Client: What is the starting design, and how does it sit?

Consultant: It is a 66-residue minibinder against a DUF3558 domain-containing protein from Amycolatopsis.

Target: MRGRACTALLAGLLLLASCARVEPGAAVFPPGAQPVTKGPFEDPCVLLSEEQLAELGLAAGEFTEANPKQRVPQGCDFRSADPDLNDNTLTLVISDEMSIAEYRGIDTPPDEEFELAGRTWGRYVGVFGEEACHLMLPLGESSFVALLSLNLTDKAKACDLPKVAAPMVGENLP

Starting binder: MIKLSKEIRKELKELLKFFKEDKKNEIAIEILEKILNEDEEVSPEFNFFAIRLYKKLKRIAEESKK

Modelled complex:
Amino acid sequence: MRGRACTALLAGLLLLASCARVEPGAAVFPPGAQPVTKGPFEDPCVLLSEEQLAELGLAAGEFTEANPKQRVPQGCDFRSADPDLNDNTLTLVISDEMSIAEYRGIDTPPDEEFELAGRTWGRYVGVFGEEACHLMLPLGESSFVALLSLNLTDKAKACDLPKVAAPMVGENLP
Amino acid sequence: MIKLSKEIRKELKELLKFFKEDKKNEIAIEILEKILNEDEEVSPEFNFFAIRLYKKLKRIAEESKK
Repeated sequence: MRGRACTALLAGLLLLASCARVEPGAAVFPPGAQPVTKGPFEDPCVLLSEEQLAELGLAAGEFTEANPKQRVPQGCDFRSADPDLNDNTLTLVISDEMSIAEYRGIDTPPDEEFELAGRTWGRYVGVFGEEACHLMLPLGESSFVALLSLNLTDKAKACDLPKVAAPMVGENLP
Repeated sequence: MIKLSKEIRKELKELLKFFKEDKKNEIAIEILEKILNEDEEVSPEFNFFAIRLYKKLKRIAEESKK
């Protein structure tokens, strides 16, 4: 409680300011709130708040830098908050430098579409097969966000976690 | 596009061998075989996925040895 309480209070205030930033699309920071200086294209881990991570059963995210040699965008890896459920993982990818087609290396429509909280996410099954779920959302002509997960127990459930996370990520997009 | 490195492919093959010894990892086997069957230049998405799959399965394999 001591170390957690002090850290949680400070982190909680910053996270609350981040949550407030998500509400209105364009406009006005609440009085007394500090704006987050890093946007999701600099730190995609901000796309899921601490409260949202708890609802998903995920621990705090681990930032992964872009790899320009492989043209791989930056991302955030979320592990399970419960070490006994180590298959419960989610990876978030975001880019403002490439389209979904460039990321995939092919320009085909998604295999499925999901309307989630006012946004249309596409699932792309490619060479990974149905064992993986890649949900992708275009953000602009050369910009996208994607969610990746696997279910090593039941491939029919591969999209369960990404589909719950997608509307949460959508709330936090600029 | 970039091919997977020989080192990553070698490590994925070792993971495939490990998971084949454990019947309850059929899905891991299927995914690993699909990745290893790809021998052409691959997309950024494919490279990202292969690296993340490797990290996830390596962690799971190491935790199962405890």

The binder's third helix lies across the target's strands and nearby loops, while its second meets the loops around target Glu131 and Leu152. Nothing here is measured: structures and binding effects alike are computed. Every swap is in the binder, and the residues it contacts are the target's. Each trial is compared with the reference, the best design so far.

Client: I'm planning Ser43Asp, Phe46Met, Arg52Gln and Lys56Asn. Ser43 hydrogen-bonds to Arg104's backbone, Phe46 touches Val127 and Phe128, and Arg52 and Lys56 form salt bridges with Asp77 and Asp87. What happens to binding?

Consultant: Predicted binding drops sharply, and no reliable placement emerges. Removing both salt-bridging charges may contribute, but the swaps can't be judged separately.

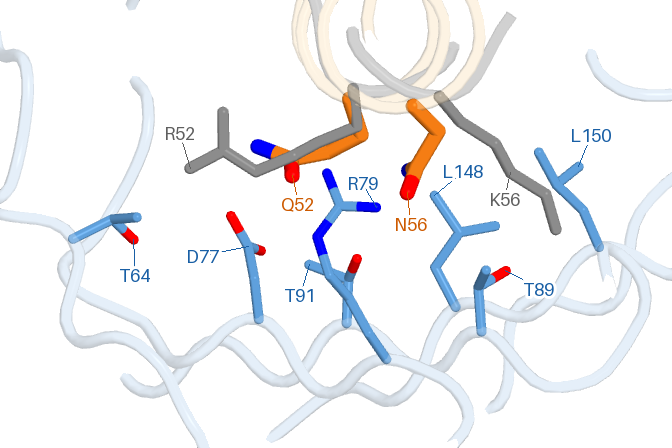
Lys56Asn and Arg52Gln near target Thr64, Asp77 and Thr89, with old side chains gray, new ones orange and target residues blue. In every panel, a dashed line is a polar contact in that particular model; the discussion ignores those that don't recur across predictions.

Client: Suppose someone swaps in Ile8Glu, Glu38Gln, Pro44Ala and Glu63Ser. The first two positions have no lasting contact, Pro44 rests on Arg71 and Tyr103, and Glu63 hydrogen-bonds to Asn86. An upgrade?

Consultant: No, a predicted wash. Ala44 and Ser63 keep those partners and the other two still make no lasting contact, which probably explains it.

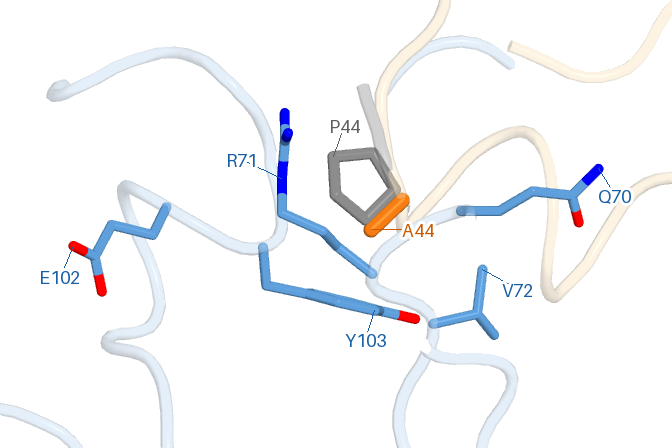
Pro44Ala beside target Arg71 and Tyr103.

Client: Next, Met1Phe, Lys24Arg, Ile27Met and Lys56Arg. Met1 touches Gly105, Lys24 nothing consistently, Ile27 Glu131 and Leu152 through Lys155, and Lys56 pairs with Asp87. Is that an improvement?

Consultant: No, a predicted step backward. Met27 reaches only Glu131 and Leu152, and Arg56 finds new backbone hydrogen bonds but loses Asp87. Either loss could matter.

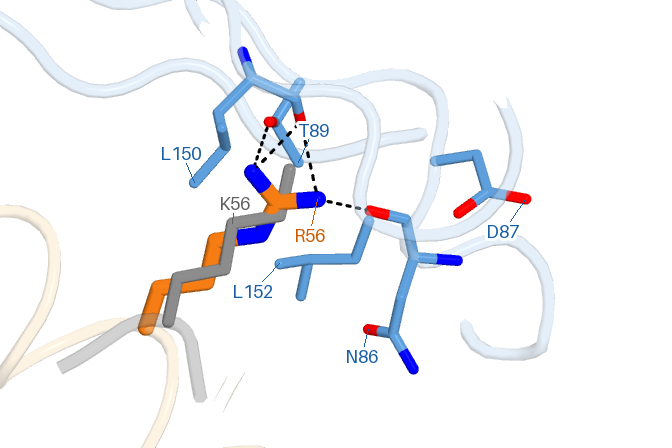
Lys56Arg among target Asn86, Asp87, Thr89 and Leu150.

Client: Glu30 sits near the like-charged Glu131, and Ile60 touches Asn86. Could you tell me whether Glu30Ile with Ile60Tyr improves or spoils binding?

Consultant: The pair is predicted to spoil it. Ile30 removes the repulsion and Tyr60 adds contact with Leu152, so the local changes don't explain the decline.

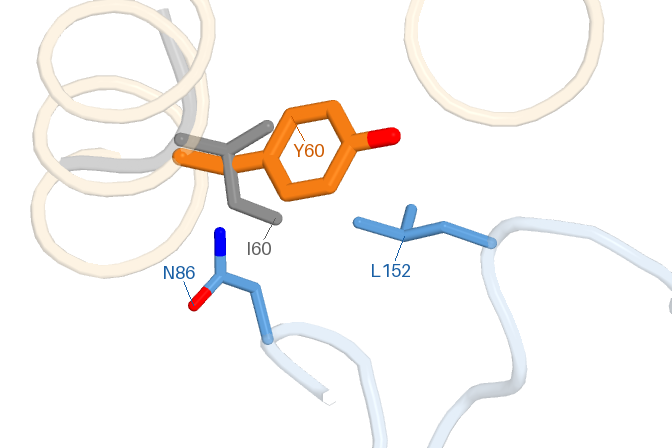
Ile60Tyr with target Asn86 and Leu152.

Client: Rate Ile31Leu with Arg52His. Ile31 touches Glu131, while Arg52 lies on Thr64 and Thr91 and pairs with Asp77.

Consultant: Beneficial, by prediction, so this becomes the reference. Leu31 also reaches the hydrophobic Leu150, and His52 keeps the same neighbors, hydrogen-bonding to Asp77. The fit may be snugger, though neither swap can claim the credit alone.

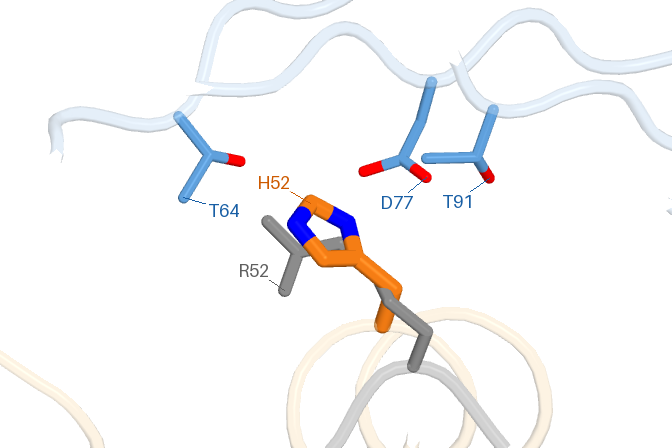
Arg52His against target Thr64, Asp77 and Thr91.

Client: Leu57 only grazes Leu152. Does Leu57Phe retain less affinity than the reference?

Consultant: Yes, less is predicted. The ring does settle against Leu152, but binder Pro44, Phe48 and Ile51 lose contacts. Extra bulk here may disturb how the rest of the helix sits.

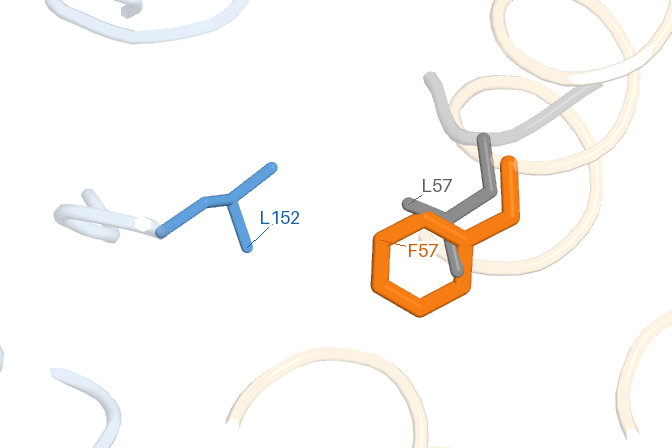
Leu57Phe beside target Leu152.

Client: I'm planning Ser43Asp with Arg59Lys. Ser43 rests on Arg104, and Arg59 on the like-charged Arg79. What happens?

Consultant: Predicted binding falls steeply, and the binder shifts. Lys59 pairs with Glu62, but Asp43 holds no lasting contact. Both trials containing Asp43 fare badly, making it a suspect, though it never appears alone.

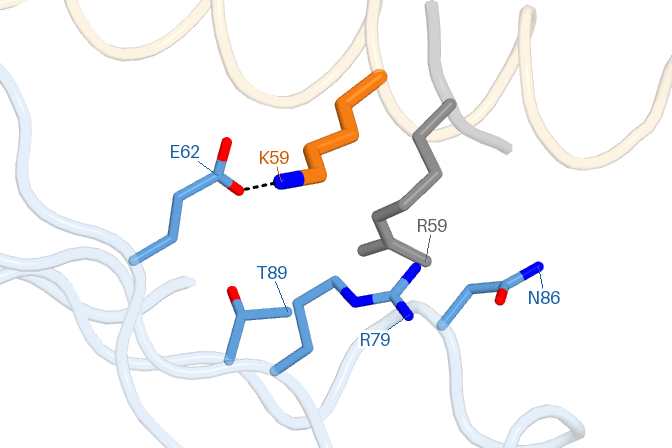
Arg59Lys near target Glu62 and Arg79.

Client: Suppose we swap in Lys34Arg, Glu38Gln, Glu45Met and Phe48Thr. Lys34 engages Phe128 and Glu131, and Glu38 has no partner. Glu45 touches Tyr103, Arg104 and His134, and Phe48 covers a patch including Val72, Val93 and Leu148. An upgrade?

Consultant: Yes, a predicted upgrade, and all four carry forward. Arg34 keeps its partners, and Gln38 has none. Met45 retains the backbone hydrogen bond to Tyr103 and adds Phe128 and Met136, plausibly suiting that nonpolar pocket better than a charge. Thr48 touches just Val72 and Tyr103, while binder Ser5 and Asn47 gain hydrogen bonds to Gln70. The gain belongs to the group.

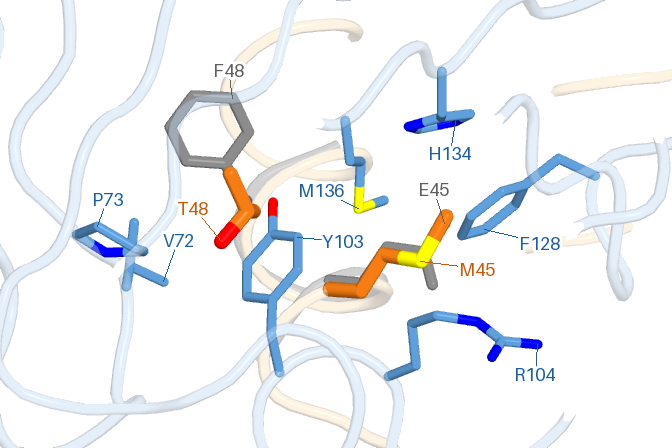
Glu45Met and Phe48Thr among target Val72, Tyr103, Phe128, His134 and Met136.

Client: Ile27 lies against Glu131 and Leu152 through Lys155. Is Ile27Thr an improvement on the new reference?

Consultant: No, it's a predicted setback. Thr27 gains a hydrogen bond to Leu152's backbone but loses Thr153 through Lys155, as methionine did. Isoleucine's shape seems to cover this loop better.

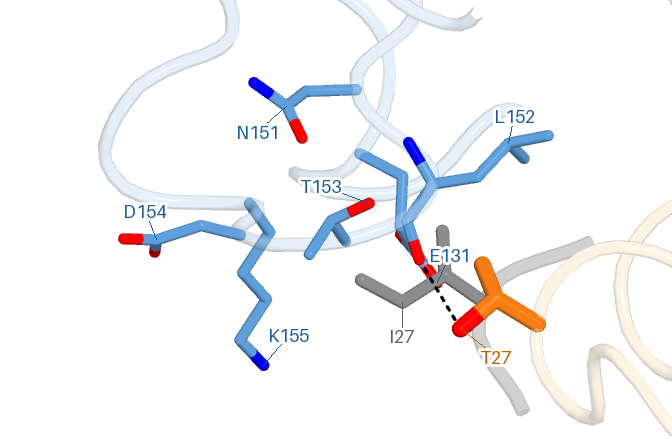
Ile27Thr beside target Glu131 and Leu152 through Lys155.

Client: Do Arg34Tyr, Pro44Tyr, Met45Lys and Lys55Arg together improve or spoil binding? Arg34 pairs with Glu131, Pro44 and Met45 flank Tyr103, and Lys55 bonds to Thr64 and Asp77.

Consultant: They are predicted to spoil it badly, leaving no trustworthy binding arrangement. A lost salt bridge, crowding at 44 and a charge in the nonpolar pocket are all possible causes.

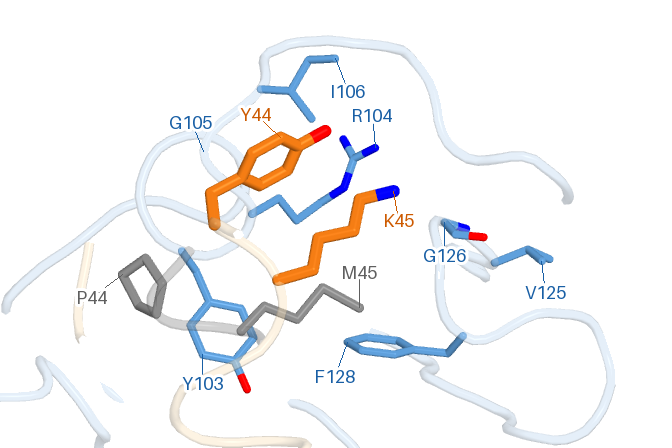
Met45Lys and Pro44Tyr, laid onto the reference's pose, near target Tyr103, Arg104 and Phe128.

Client: Rate Asn47Tyr with Leu57Glu. Asn47 hydrogen-bonds to Gln70, and Leu57 touches Leu152.

Consultant: Very harmful, by prediction. Tyr47 keeps a bond to Gln70 and reaches Val72, while Glu57 hardly meets Leu152. A charge probably suits that leucine poorly, but tyrosine may share the blame.

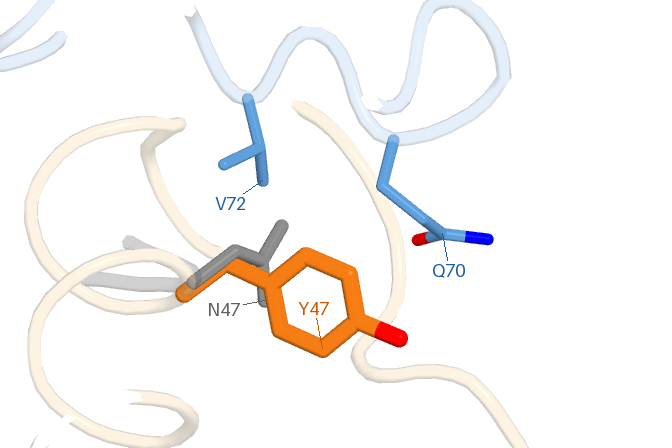
Asn47Tyr with target Gln70 and Val72.

Client: Ser43 hydrogen-bonds to Arg104's backbone, and Glu63 to Asn86. Does Ser43Asn with Glu63Ile retain less affinity?

Consultant: Yes, expected affinity is lower. Asn43 keeps its bond, but isoleucine's side chain cannot make one and only brushes Asn86, which may be the cost.

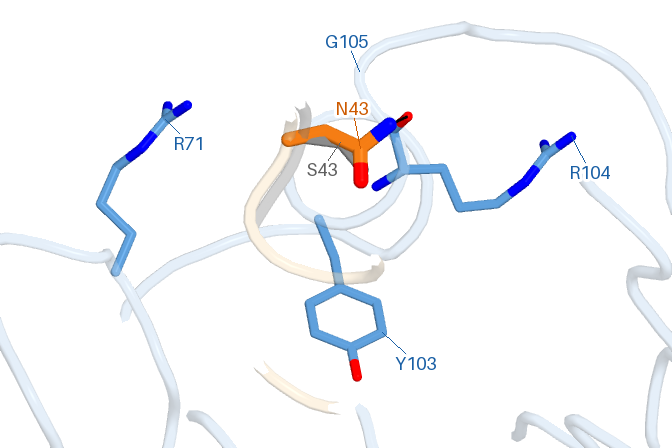
Ser43Asn beside target Tyr103, Arg104 and Gly105.

Client: I'm planning Glu63Lys alone, at that Asn86 contact. What happens?

Consultant: Predicted binding decreases. Lys63 bonds to Pro83's backbone instead. The positive charge may be unwelcome near target Arg79.

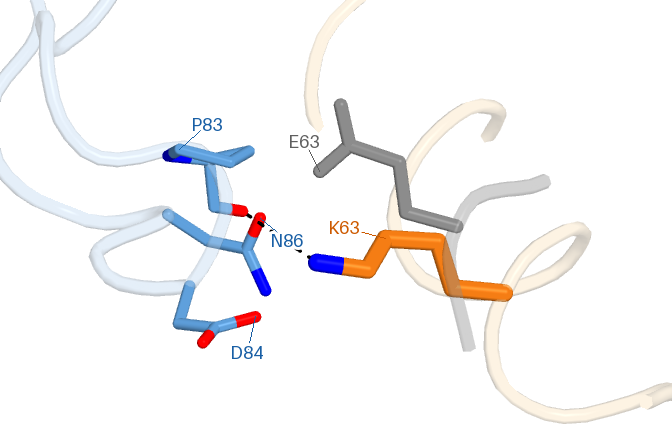
Glu63Lys near target Pro83, Asp84 and Asn86.

Client: His52 touches Thr64 and Thr91 and hydrogen-bonds to Asp77. Would His52Lys be an upgrade?

Consultant: No, the prediction is about even, so histidine stays. Lys52 forms a salt bridge with Asp77 and a hydrogen bond with Thr64. Apparently either side chain can satisfy this polar patch.

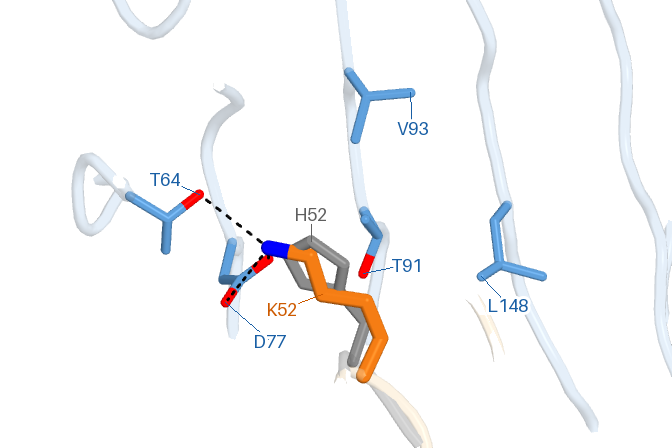
His52Lys against target Thr64, Asp77 and Thr91.

Client: Arg59 rests against Arg79. Is Arg59Glu an improvement?

Consultant: No, it's predicted to lose ground. Glu59 does pair with Arg79, but binder Lys56 loses its salt bridge and hydrogen bond with Asp87. The new pairing may cost a more useful one.

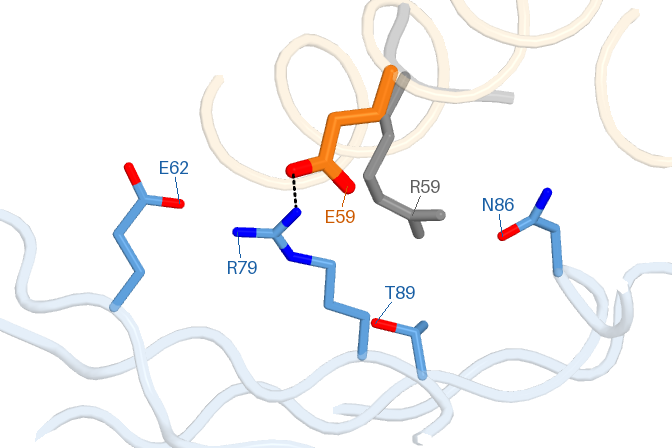
Arg59Glu near target Arg79 and Asn86.

Client: Lys55 bonds to Thr64 and Asp77. Does Lys55Arg by itself improve or spoil binding?

Consultant: Neither, it seems from the prediction. Arg55 keeps Asp77 and trades Thr64 for a salt bridge with Glu62, probably an even exchange. Lysine stays.

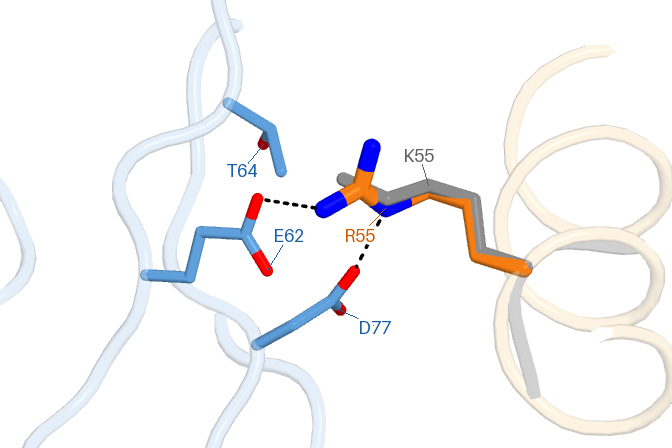
Lys55Arg among target Glu62, Thr64 and Asp77.

Client: Rate Asn47Gln. Asn47 hydrogen-bonds to both the backbone and side chain of Gln70.

Consultant: Beneficial in the prediction, and it becomes the reference. Gln47 lies against Gln70 without those bonds, while binder Ile2 picks up Lys69 and His52 sits closer against Asp77. The longer side chain may ease the fit, but the contacts give no clear explanation.

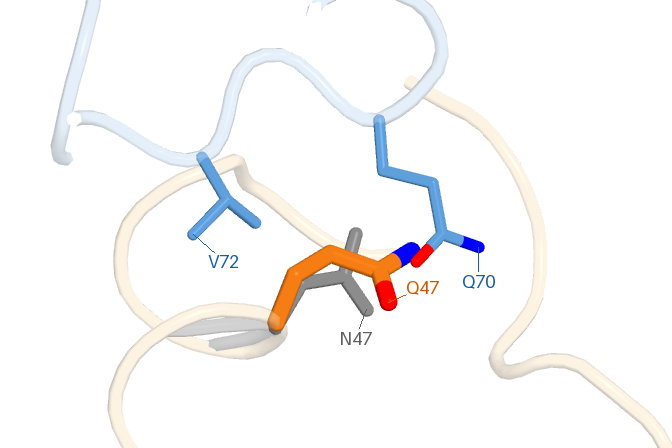
Asn47Gln beside target Gln70 and Val72.

Client: Phe49 nestles among Phe128, Ala132, His134, Leu148 and Leu150, and Leu57 skims Leu152. Does Phe49Met with Leu57Met retain less affinity?

Consultant: Yes, it is modelled as weaker. Met49 loses His134 and Leu150, and Met57 still only skims Leu152. A ring probably fills that hollow better, though the swaps aren't separated.

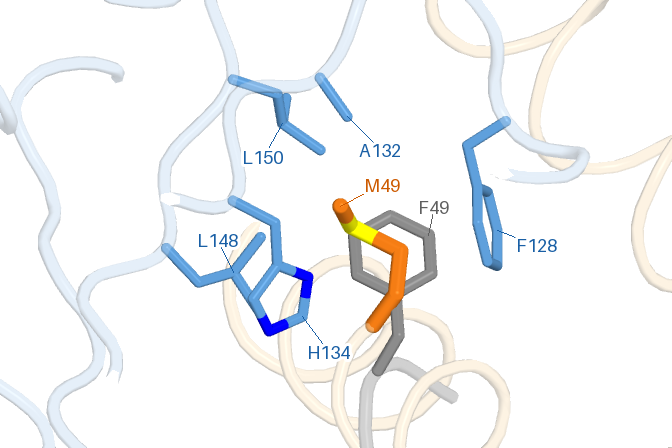
Phe49Met among target Phe128, Ala132, His134, Leu148 and Leu150.

Client: I'm planning Glu63Lys on this reference, where Glu63 still bonds to Asn86. What happens?

Consultant: Predicted binding decreases again. This time Lys63 bonds to Asn86 as well as Pro83's backbone, so a lost Asn86 bond can't explain both results. Charge is the likelier reason.

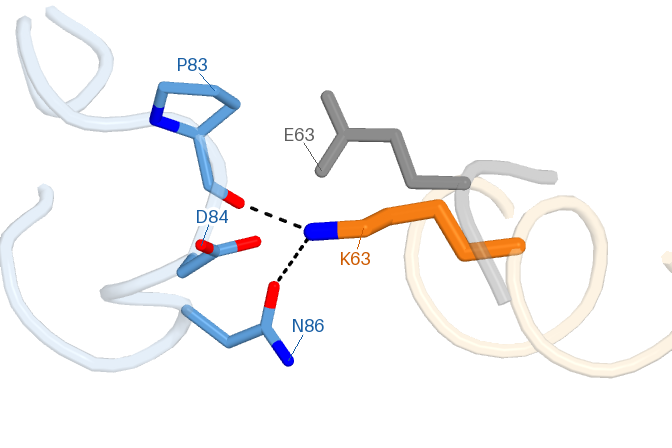
Glu63Lys with target Pro83, Asp84 and Asn86.

Client: Which design comes out best overall?

Consultant: The one carrying Ile31Leu, Lys34Arg, Glu38Gln, Glu45Met, Asn47Gln, Phe48Thr and Arg52His. It is predicted to bind far better than the start, with a confidently modelled interface.

Final binder: MIKLSKEIRKELKELLKFFKEDKKNEIAIELLERILNQDEEVSPMFQTFAIHLYKKLKRIAEESKK

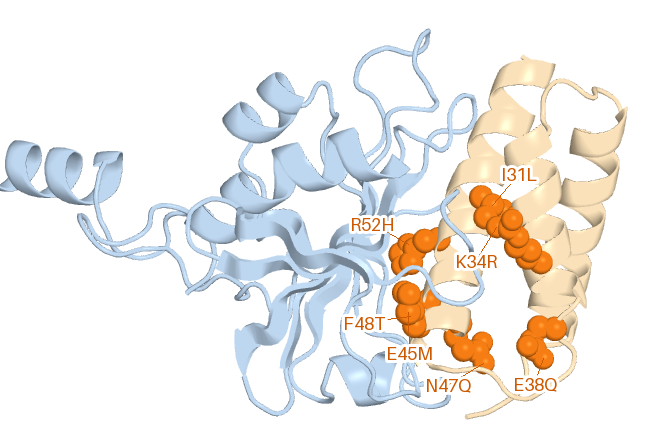
The final complex, with the target pale blue, the binder pale orange and side chains that differ from the start as orange spheres.

Client: So what does this target want from a binder?

Consultant: The predictions favor a nonpolar center, with binder Met45, Phe46 and Phe49 gathered around target Phe128, and Leu31 reaching Leu150. Binder Ile27 suits the loop beginning at target Leu152. Position 48 can be as small as threonine, and glutamine is preferred at 47, against Gln70.

Around that center they favor polar partners: Arg34 for target Glu131, Ser43 for Arg104's backbone, histidine or lysine at 52 and lysine or arginine at 55 near Asp77, Lys56 for Asp87, and glutamate or perhaps serine at 63 for Asn86.

They argue against Thr27, Phe57, Glu59 and Lys63 in the binder, each tested alone, and less certainly against Asp43, Lys45, Met49 and Glu57. Above all, they discourage adding a contact at the expense of the fit elsewhere.